A phenylalanine, next to an isoleucine on a surface loop, marks this site on thioredoxin domain-containing protein 17 from Endopterygota. The binder is an antibody Fv, with its heavy chain (HC) and light chain (LC) each numbered sequentially. Every structure and binding effect here is computed, not measured.

Target: MVVTHNVKGYDEFTKKMEELENGDEPVHVLFSGGKDEKGESWCPYCVKAEPVIHDALKKAPGNSHFVHVDVGERAYWKDLNCPFRKDPNTHLIFLPTLLRWKRPQRLDGERCSNQDLVEMMFEDED

Starting binder: VH: QVQLQQSGSELVRPGASVKLSCKASGYTLDQSAMHWVKQRPGQGLEWIGTISLDDGLTYYDEKFKNKATLTVDTSSSTAFMQLSSLTSEDSAVYFCTRPVYDKGTNVTWMYWGQGTLVTVSA VL: QAVVTQESALTTSPGETVTLTCRSSTGKITRRFAVNWVQEKPDHFFTGLIGDGFKRQPGVPARFSGSLIGHKAALTITGAQTEDESVYFCALQRQLPYVFGGGTKLTVL

Predicted starting complex, target first:
């Protein structure tokens, strides 16, 4: 069963990734626009991608971690000084972004709504 | 029809700067990024950096952080690259290129500009 | 930082099958990588050949195909033609930074 983590904001994100740093298990990270009280993101591409990514997680390796990162409000994200956009470990350009932590592979934008591409992101390496 | 139209060739002296342009048109431009690539004669391709056509966010290869400056005019979908403190090692063809995702076929294709030759002459 | 390695040069003859390979220094190339193949024709004319999922870009002849061979990406030309004499680059596209191979010069004699 995939271990799911939900963090909000940059400080929680960095703390979570530090906690997972020494593990050998795969870590996938989804960066998504913030959600309101009803759980709906301001980011249209994130709303479209969410059901696809959640469905694909059912097929992810049971020993893997999935970190869902709420990057905050739209104005915060669009500021070019946003910590998520400046972070040298992620180089986030668009939302959503699904990436494999410490690996170069990523999907962003509308690609995150493509079932086949998202499932490929969760596949084990040989 | 996706098109990337680059500015014309440049002949410049060492120490000068040059500003190259790349205008994007056609296909969807939403969540669009533009990559800049350097090709020296007889050598491979080097990625210089990436700029968002939406808001101008940039990311550079470490080798080029102090050489290239990427900007964008979002209203005209035109990306620019300024190369500073030119030396003979900057003589190359510079390309803009962008991956375009077609959701109907689920295929991402690379579209390339025609290249801009920069010659730095002593 | 990833380094993508390709054969520097290969020679084939018209009608032969030739395979070009692409390897990443940072690990095995899997379906998770978006490996694109790009052809450089004379006068710096670049055109894409193979995109996501090893699919041929529209207008590309059927003799071109993409695949995985072990931990490498491969571009195969089945029945090479003289106009296939070009430089071929592989690129790792669904990642940052963008990474290109050094290119393979294919000669068709």
């Amino acid at each position: 069963m995939v271990v799911t983590h939900n963090v909000k904001g940059y400080d929680e994100f960095t703390k979570k990734m530090e906690e997972l740093e020494n593990g050998d298990e795969p870590v996938h990270v989804l960066f998504s626009g913030g959600k309101d009280e009803k759980g709906e993101s301001w980011c249209p591409y994130c709303v479209k991608a969410e059901p696809v990514i959640h469905d694909a997680l059912k097929k992810a390796p049971g020993n893997s971690h999935f970190v869902h990162v709420d990057v905050g409000e739209r104005a915060y994200w669009k500021d070019l000084n946003c910590p998520f956009r400046k972070d040298p470990n992620t180089h986030l350009i668009f939302l959503p972004t699904l990436l494999r932590w410490k690996r170069p592979q990523r999907l962003d934008g509308e690609r995150c709504s493509n079932q086949d591409l998202v499932e490929m992101m969760f596949e084990d390496e040989d | 029809q996706v098109q990337l139209q680059q500015s014309g060739s440049e002949l410049v002296r060492p120490g000068a700067s040059v500003k190259l342009s790349c205008k994007a048109s056609g296909y969807t431009l939403d969540q669009s990024a533009m990559h800049w690539v350097k090709q020296r004669p007889g050598q491979g391709l080097e990625w210089i950096g990436t700029i968002s056509l939406d808001d101008g966010l940039t990311y550079y290869d470490e080798k080029f952080k102090n050489k290239a400056t990427l900007t964008v005019d979002t209203s005209s979908s035109t990306a620019f690259m300024q190369l500073s403190s030119l030396t003979s090692e900057d003589s190359a063809v510079y390309f803009c290129t962008r991956p375009v995702y077609d959701k109907g076929t689920n295929v991402t294709w690379m579209y390339w500009g025609q290249g801009t030759l920069v010659t730095v002459s002593a | 930082q990833a380094v993508v390695t390709q054969e520097s040069a290969l020679t084939t003859s018209p009608g032969e099958t030739v395979t070009l390979t692409c390897r990443s220094s940072t690990g095995k190339i899997t379906r998770r990588f978006a490996v694109n193949w790009v052809q450089e024709k004379p006068d710096h004319f670049f055109t894409g050949l193979i995109g996501d999922g090893f699919k041929r870009q529209p207008g590309v002849p059927a003799r071109f195909s993409g695949s995985l061979i072990g931990h490498k990406a491969a571009l195969t030309i089945t029945g090479a033609q003289t106009e296939d004499e070009s430089v071929y680059f592989c690129a790792l596209q669904r990642q940052l930074p963008y990474v290109f191979g050094g290119g393979t010069k294919l000669t068709v004699l």

At the outset, HC Q31 and A33 lie against that phenylalanine, target F94, while the first LC loop meets the target's acidic C-terminal tail. Each round modifies the template, the best design so far.

## Round 1

Were the binder to take on HC L57V and LC R31K/A34L, the predicted result would be improved binding. LC L34 reaches target M120, where alanine made no steady contact, and may add hydrophobic burial. Yet LC K31 forfeits the arginine's salt bridge to target E123, and HC V57 keeps target I93 but leaves L80 and R85. Credit cannot be divided, and all three enter the template.

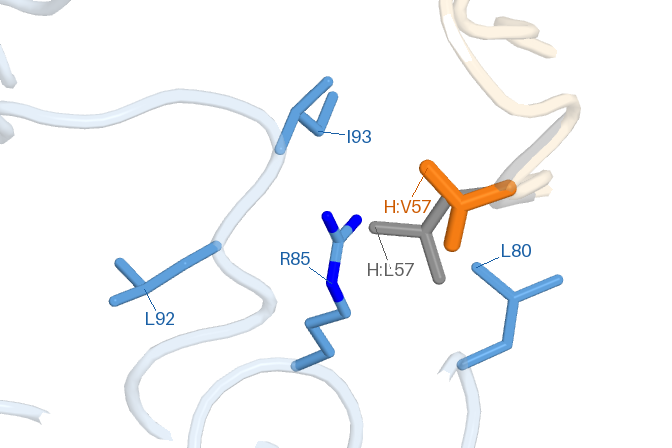
HC L57V beside target L80, R85 and I93, with the old side chain gray, the new one orange and target residues blue. Only one of the repeated predictions is pictured each time, with dashes for its possible hydrogen bonds; the description keeps to bonds found in a majority of the models.

## Round 2

If HC D30I/S52G/Y59V/Y101G is engineered in, the target is expected to find the binder a far looser partner. In the template, HC D30 hydrogen-bonds to target Y45, and the two tyrosines rest on target H91 and E110. The variant cannot be placed reliably, so blaming the two lost rings is conjecture. The template stands.

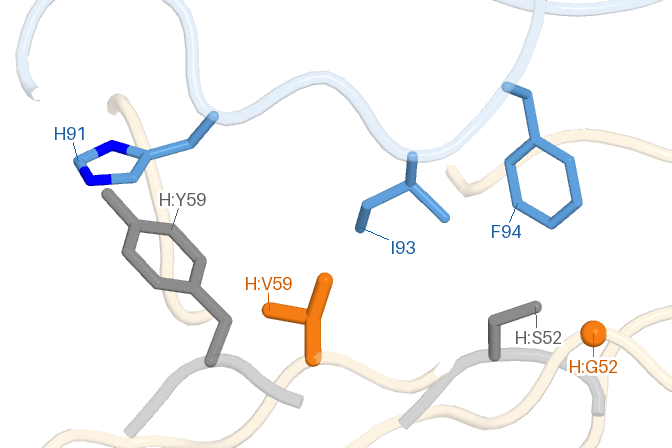
HC Y59V/S52G with target H91, I93 and F94.

## Round 3

What LC R32S/P97A does to predicted binding is improve it. The arginine formed salt bridges with target D124 and D126 but sat near the like charges of target R100 and R103. Serine hydrogen-bonds to target Q105 and D124, plausibly engaging the tail without that repulsion. LC 97 has no steady contact either way, though neighboring LC Q95 gains hydrogen bonds. Both replacements are kept.

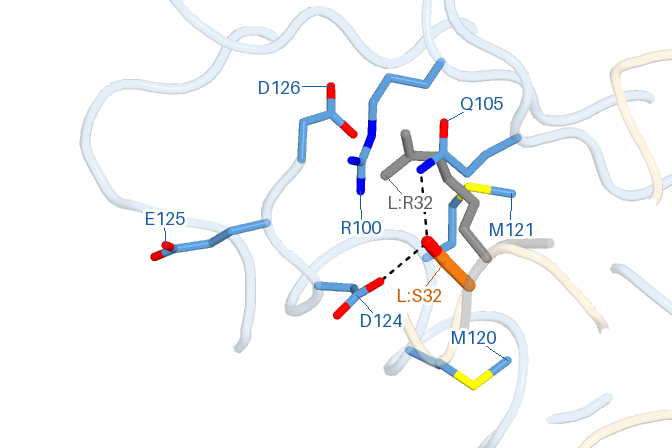
LC R32S with target R100, Q105, D124 and D126.

## Round 4

As far as modelled binding goes, HC D30A/D55G/N106S with LC Q95S is about neutral. The hydrogen bond from HC D30 to target Y45 goes, as does the salt bridge from HC D55 to target R85. HC 106 and LC 95 retain backbone bonds to target N114 and P104, respectively. The lost side-chain bonds seem to count for little, and the template is unchanged.

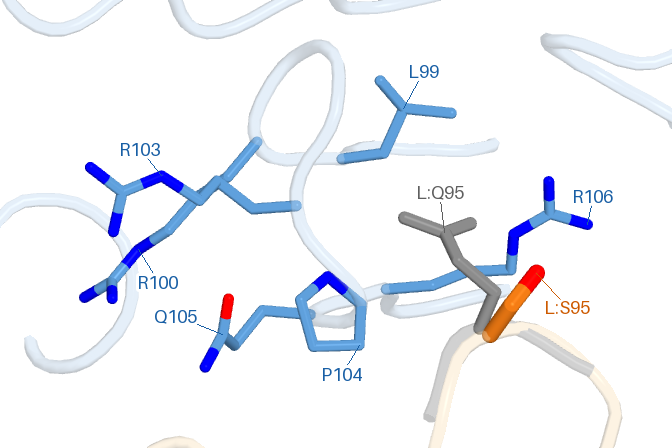
LC Q95S with target R103, P104, Q105 and R106.

## Round 5

After HC D54N/Y59S/T108W and LC L96K, computed binding deteriorates. HC S59 loses the tyrosine's contact with target H91, and LC K96 keeps H91 but abandons I93 and R106. Thinner cover over this partly hydrophobic patch may outweigh the new packing of HC W108 on target E110 and R111. None is adopted.

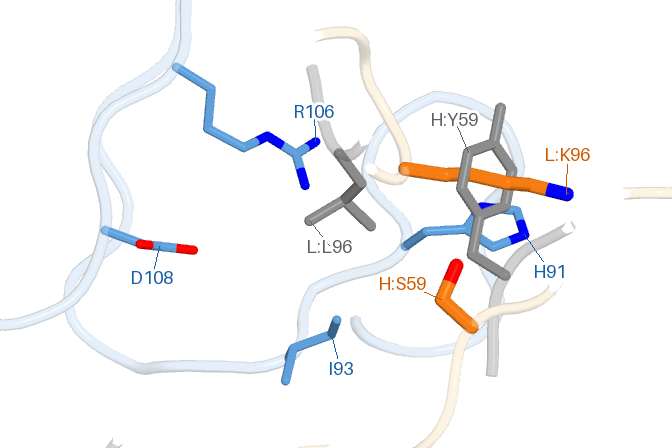
LC L96K and HC Y59S with target H91, I93 and R106.

## Round 6

Were HC Y101I/T108I and LC F33M/Q95R introduced, predicted binding would hardly change. HC I101 only grazes target E110, where tyrosine lay against both E110 and R111, but HC I108 now meets R111, perhaps compensating. LC M33 preserves contact with target Q105, and LC R95 redirects its side-chain bonds to the backbone of target P88 and N89. The template stays.

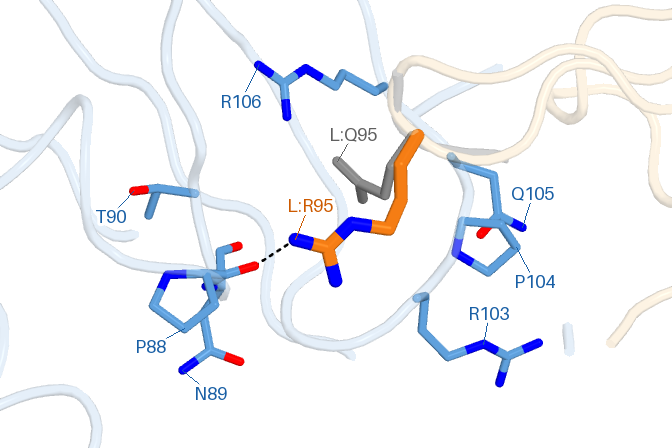
LC Q95R with target P88, N89 and P104.

## Round 7

With HC D55Q/V57L and LC Q95W engineered in, the target is expected to find an essentially unchanged partner. HC Q55 trades the salt bridge to target R85 for a hydrogen bond, and LC W95 lies along target K102 to P104. Restoring HC L57 recovers target L80 and R85, which suggests that valine was not the main source of the gain in round 1. Nothing is carried forward.

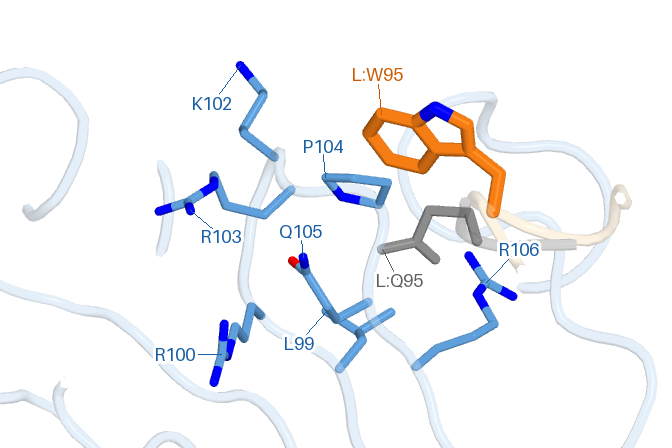
LC Q95W with target K102, R103 and P104.

## Round 8

What LC F33R/G53T/R94Q/L96F does to modelled binding is strengthen it. LC R33 adds target P104 to its Q105 contact, LC Q94 stays on P104, and LC T53 makes no steady contact. LC F96 keeps only target H91, dropping I93 and R106. Meanwhile the unaltered HC Y59 gains packing on target I93 and hydrogen bonds to the backbone of R85 and L92. The benefit may therefore be indirect, through a better-seated tyrosine. All four join the template.

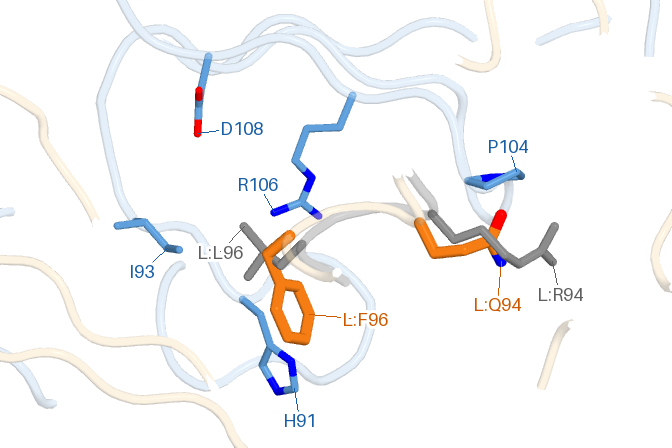
LC L96F/R94Q with target H91, I93, P104 and R106.

## Round 9

For predicted binding, HC D30N/Y59K with LC S32R/F96M is strongly detrimental. HC K59 still touches target H91 but loses I93 and both backbone bonds. LC R32 bridges to target E125, yet again approaches R100 and R103, and the loop's bonds to target D124 disappear. Either could be costly. HC N30 retains target Y45, and LC M96 shifts from target H91 to I93 and R106. The template holds.

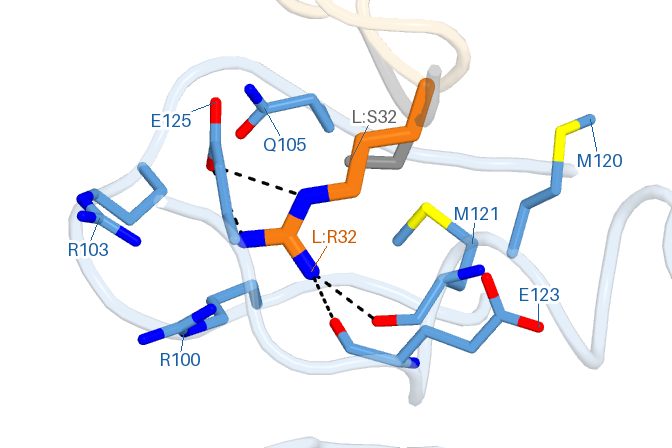
LC S32R with target R100, R103, E123 and E125.

## Round 10

Following HC V57R and LC F96H, computed binding weakens. HC R57 leaves target I93 for L80 and R85, bonding to the latter's backbone, while LC H96 adds target I93 and a hydrogen bond to R106. Added contacts thus fail to help, possibly because polar groups pay to shed water beside a hydrophobic patch and the arginine lies against another arginine. Both are discarded.

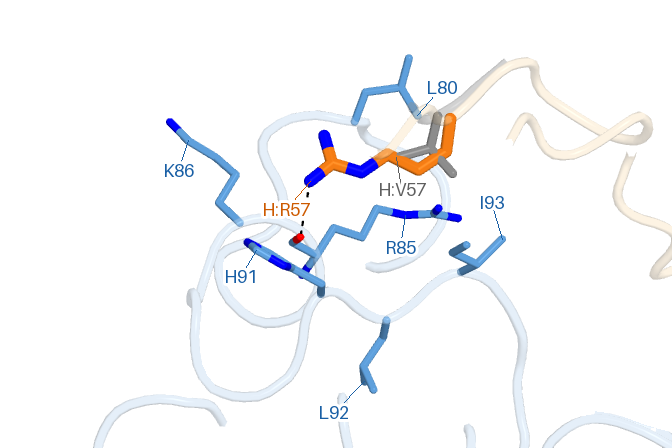
HC V57R with target L80, R85 and I93.

## Round 11

Were the binder given HC Q31I/S52I/K103L and LC S32T, the predicted result would be a large loss of binding. HC I31 cannot make the glutamine's hydrogen bond to the backbone of target L95. HC I52 presses on target I93 and F94 while HC A33 loses F94 and HC D30 loses Y45, hinting at crowding. HC L103 also gives up the salt bridge to target E110, and LC T32 the bonds to target D124. The template is retained.

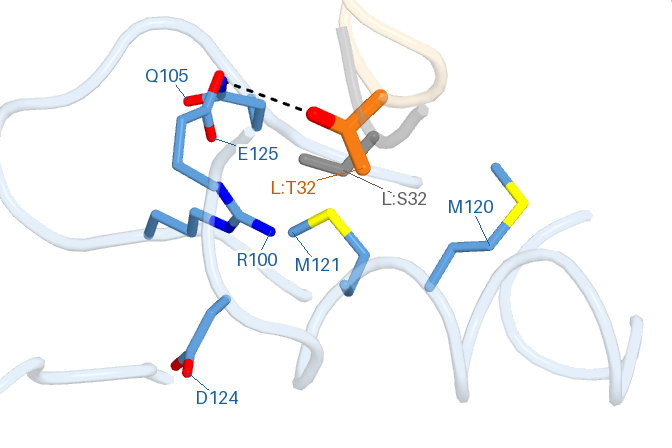
LC S32T with target Q105, M120 and D124.

## Round 12

If HC N106K and LC Q95G are built in, the target is predicted to hold the binder about as tightly as before. Both positions keep their backbone hydrogen bonds, to target N114 and P104 respectively, and such bonds need no particular side chain. HC K103 loses its salt bridge to target E110 without evident cost. The template carries on.

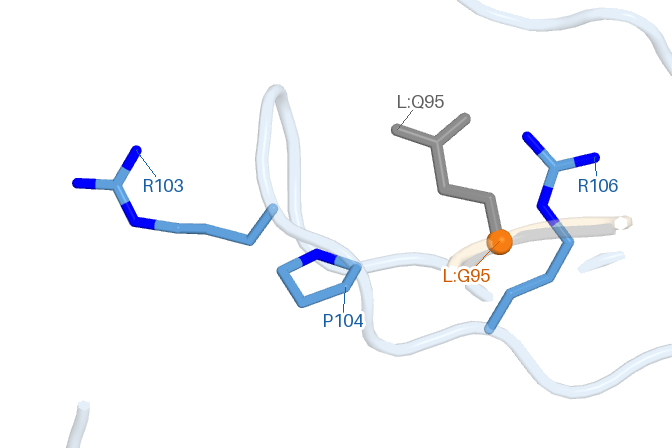
LC Q95G with target R103, P104 and R106.

## Round 13

What HC S52A with LC Q95G does to expected binding is essentially nothing. Alanine settles against target F94, which serine only brushed, and is presumably small enough to avoid crowding. LC G95 again keeps the backbone bond to target P104. Neither is taken up.

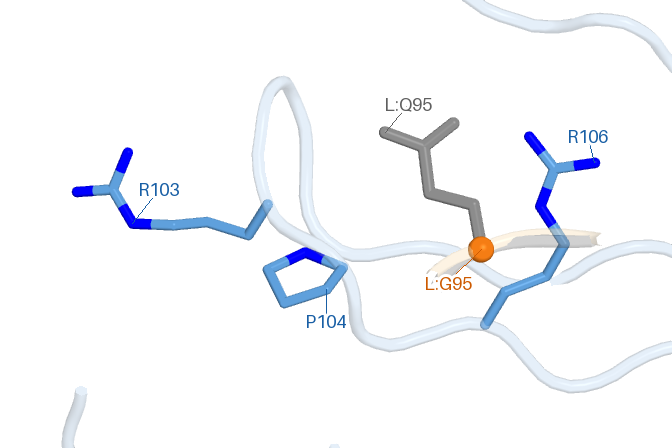
LC Q95G beside target P104 and its neighbors R103 and R106.

## Round 14

As far as modelled binding goes, HC S32Y/Y59S with LC L34T/Q93W is highly detrimental. HC S59 scarcely reaches target H91 and loses the tyrosine's other contacts. LC T34 exchanges packing on target L117 for a hydrogen bond to R111, while LC W93 loses its own bond to R111. HC Y32 only skims target F94. The loss of HC Y59 is a likely contributor, though not isolated, and the template remains.

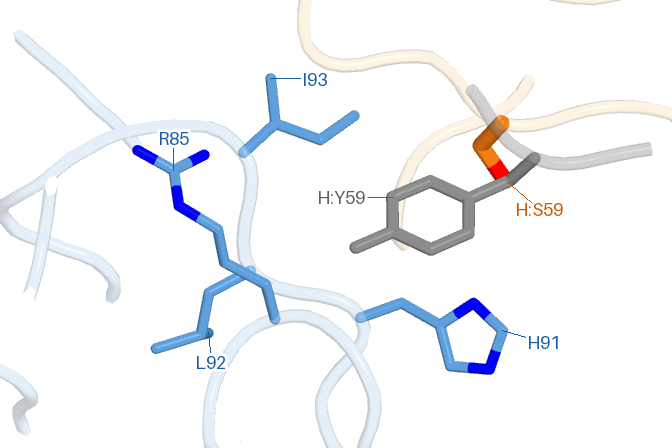
HC Y59S with target R85, H91, L92 and I93.

## Round 15

After HC D30E and LC S32Q, predicted binding remains comparable. HC E30 preserves the hydrogen bond to target Y45. LC Q32 swaps bonds with target Q105 and D124 for bonds to the backbone of M120 and E123. This position apparently accepts a longer uncharged side chain that finds other partners. The template is unaltered.

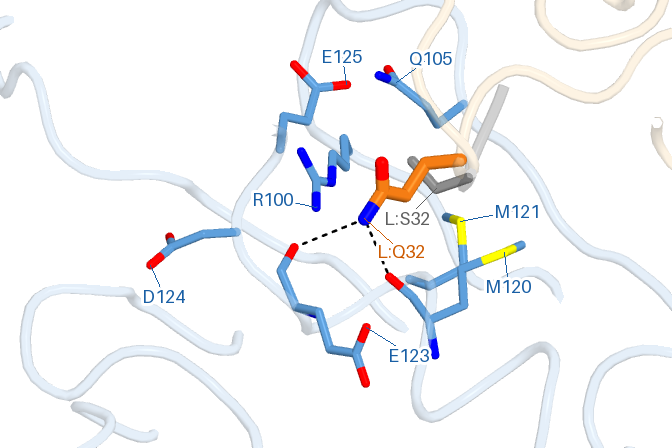
LC S32Q with target Q105, M120, E123 and D124.

## Round 16

Were the binder to take on HC K103T/N106K and LC F96I, the predicted result would be little change in binding. HC T103 loses the salt bridge to target E110, and HC K106 keeps the backbone bond to target N114. LC I96 touches target H91 and R106, so an aromatic ring seems unnecessary there. None is kept.

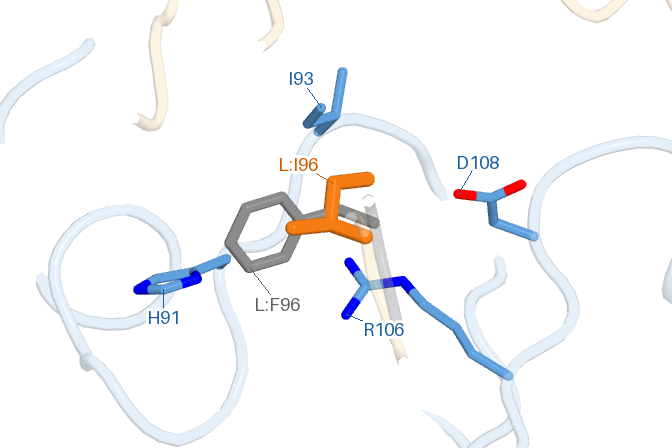
LC F96I with target H91, I93 and R106.

## What the target wants

The best design comes from round 8 and is predicted to bind far better than the start, with a confidently modelled interface. It carries HC L57V and LC R31K/R32S/F33R/A34L/G53T/R94Q/L96F/P97A.

Final binder: VH: QVQLQQSGSELVRPGASVKLSCKASGYTLDQSAMHWVKQRPGQGLEWIGTISLDDGVTYYDEKFKNKATLTVDTSSSTAFMQLSSLTSEDSAVYFCTRPVYDKGTNVTWMYWGQGTLVTVSA VL: QAVVTQESALTTSPGETVTLTCRSSTGKITKSRLVNWVQEKPDHFFTGLIGDTFKRQPGVPARFSGSLIGHKAALTITGAQTEDESVYFCALQQQFAYVFGGGTKLTVL

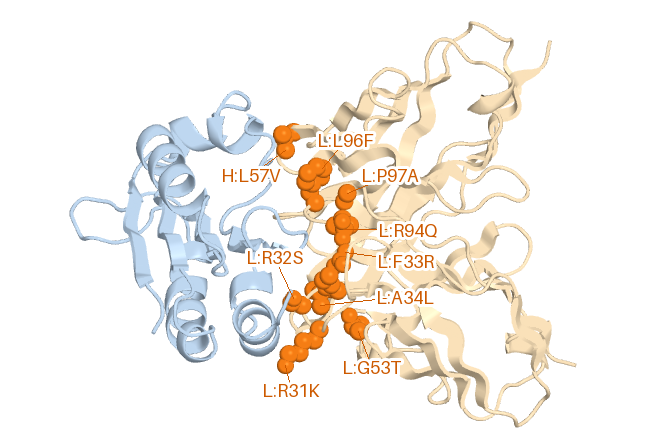
The final complex, with the target pale blue, the binder pale orange and side chains that differ from the start as orange spheres.

The predictions favor hydrophobic cover over target H91 and I93: valine or leucine at HC 57, phenylalanine or isoleucine at LC 96, and above all tyrosine at HC 59, whose ring packs while the residue bonds to the target backbone. Every variant lacking that tyrosine fares worse, although always with other replacements present. Around target F94, they favor keeping HC Q31, with serine or alanine at HC 52.

Near the target's tail, they favor serine or glutamine at LC 32, though threonine appears only in a much weaker variant, and leucine at LC 34 against the helix bearing L117 and M120. LC 95 and HC 106 bond through their backbones and tolerate varied side chains, and the salt bridges from HC 55 and 103 appear dispensable. The modelled results argue against bulk at HC 52 and against positive charge at LC 32, LC 96, HC 57 or HC 59, where the target presents arginines of its own.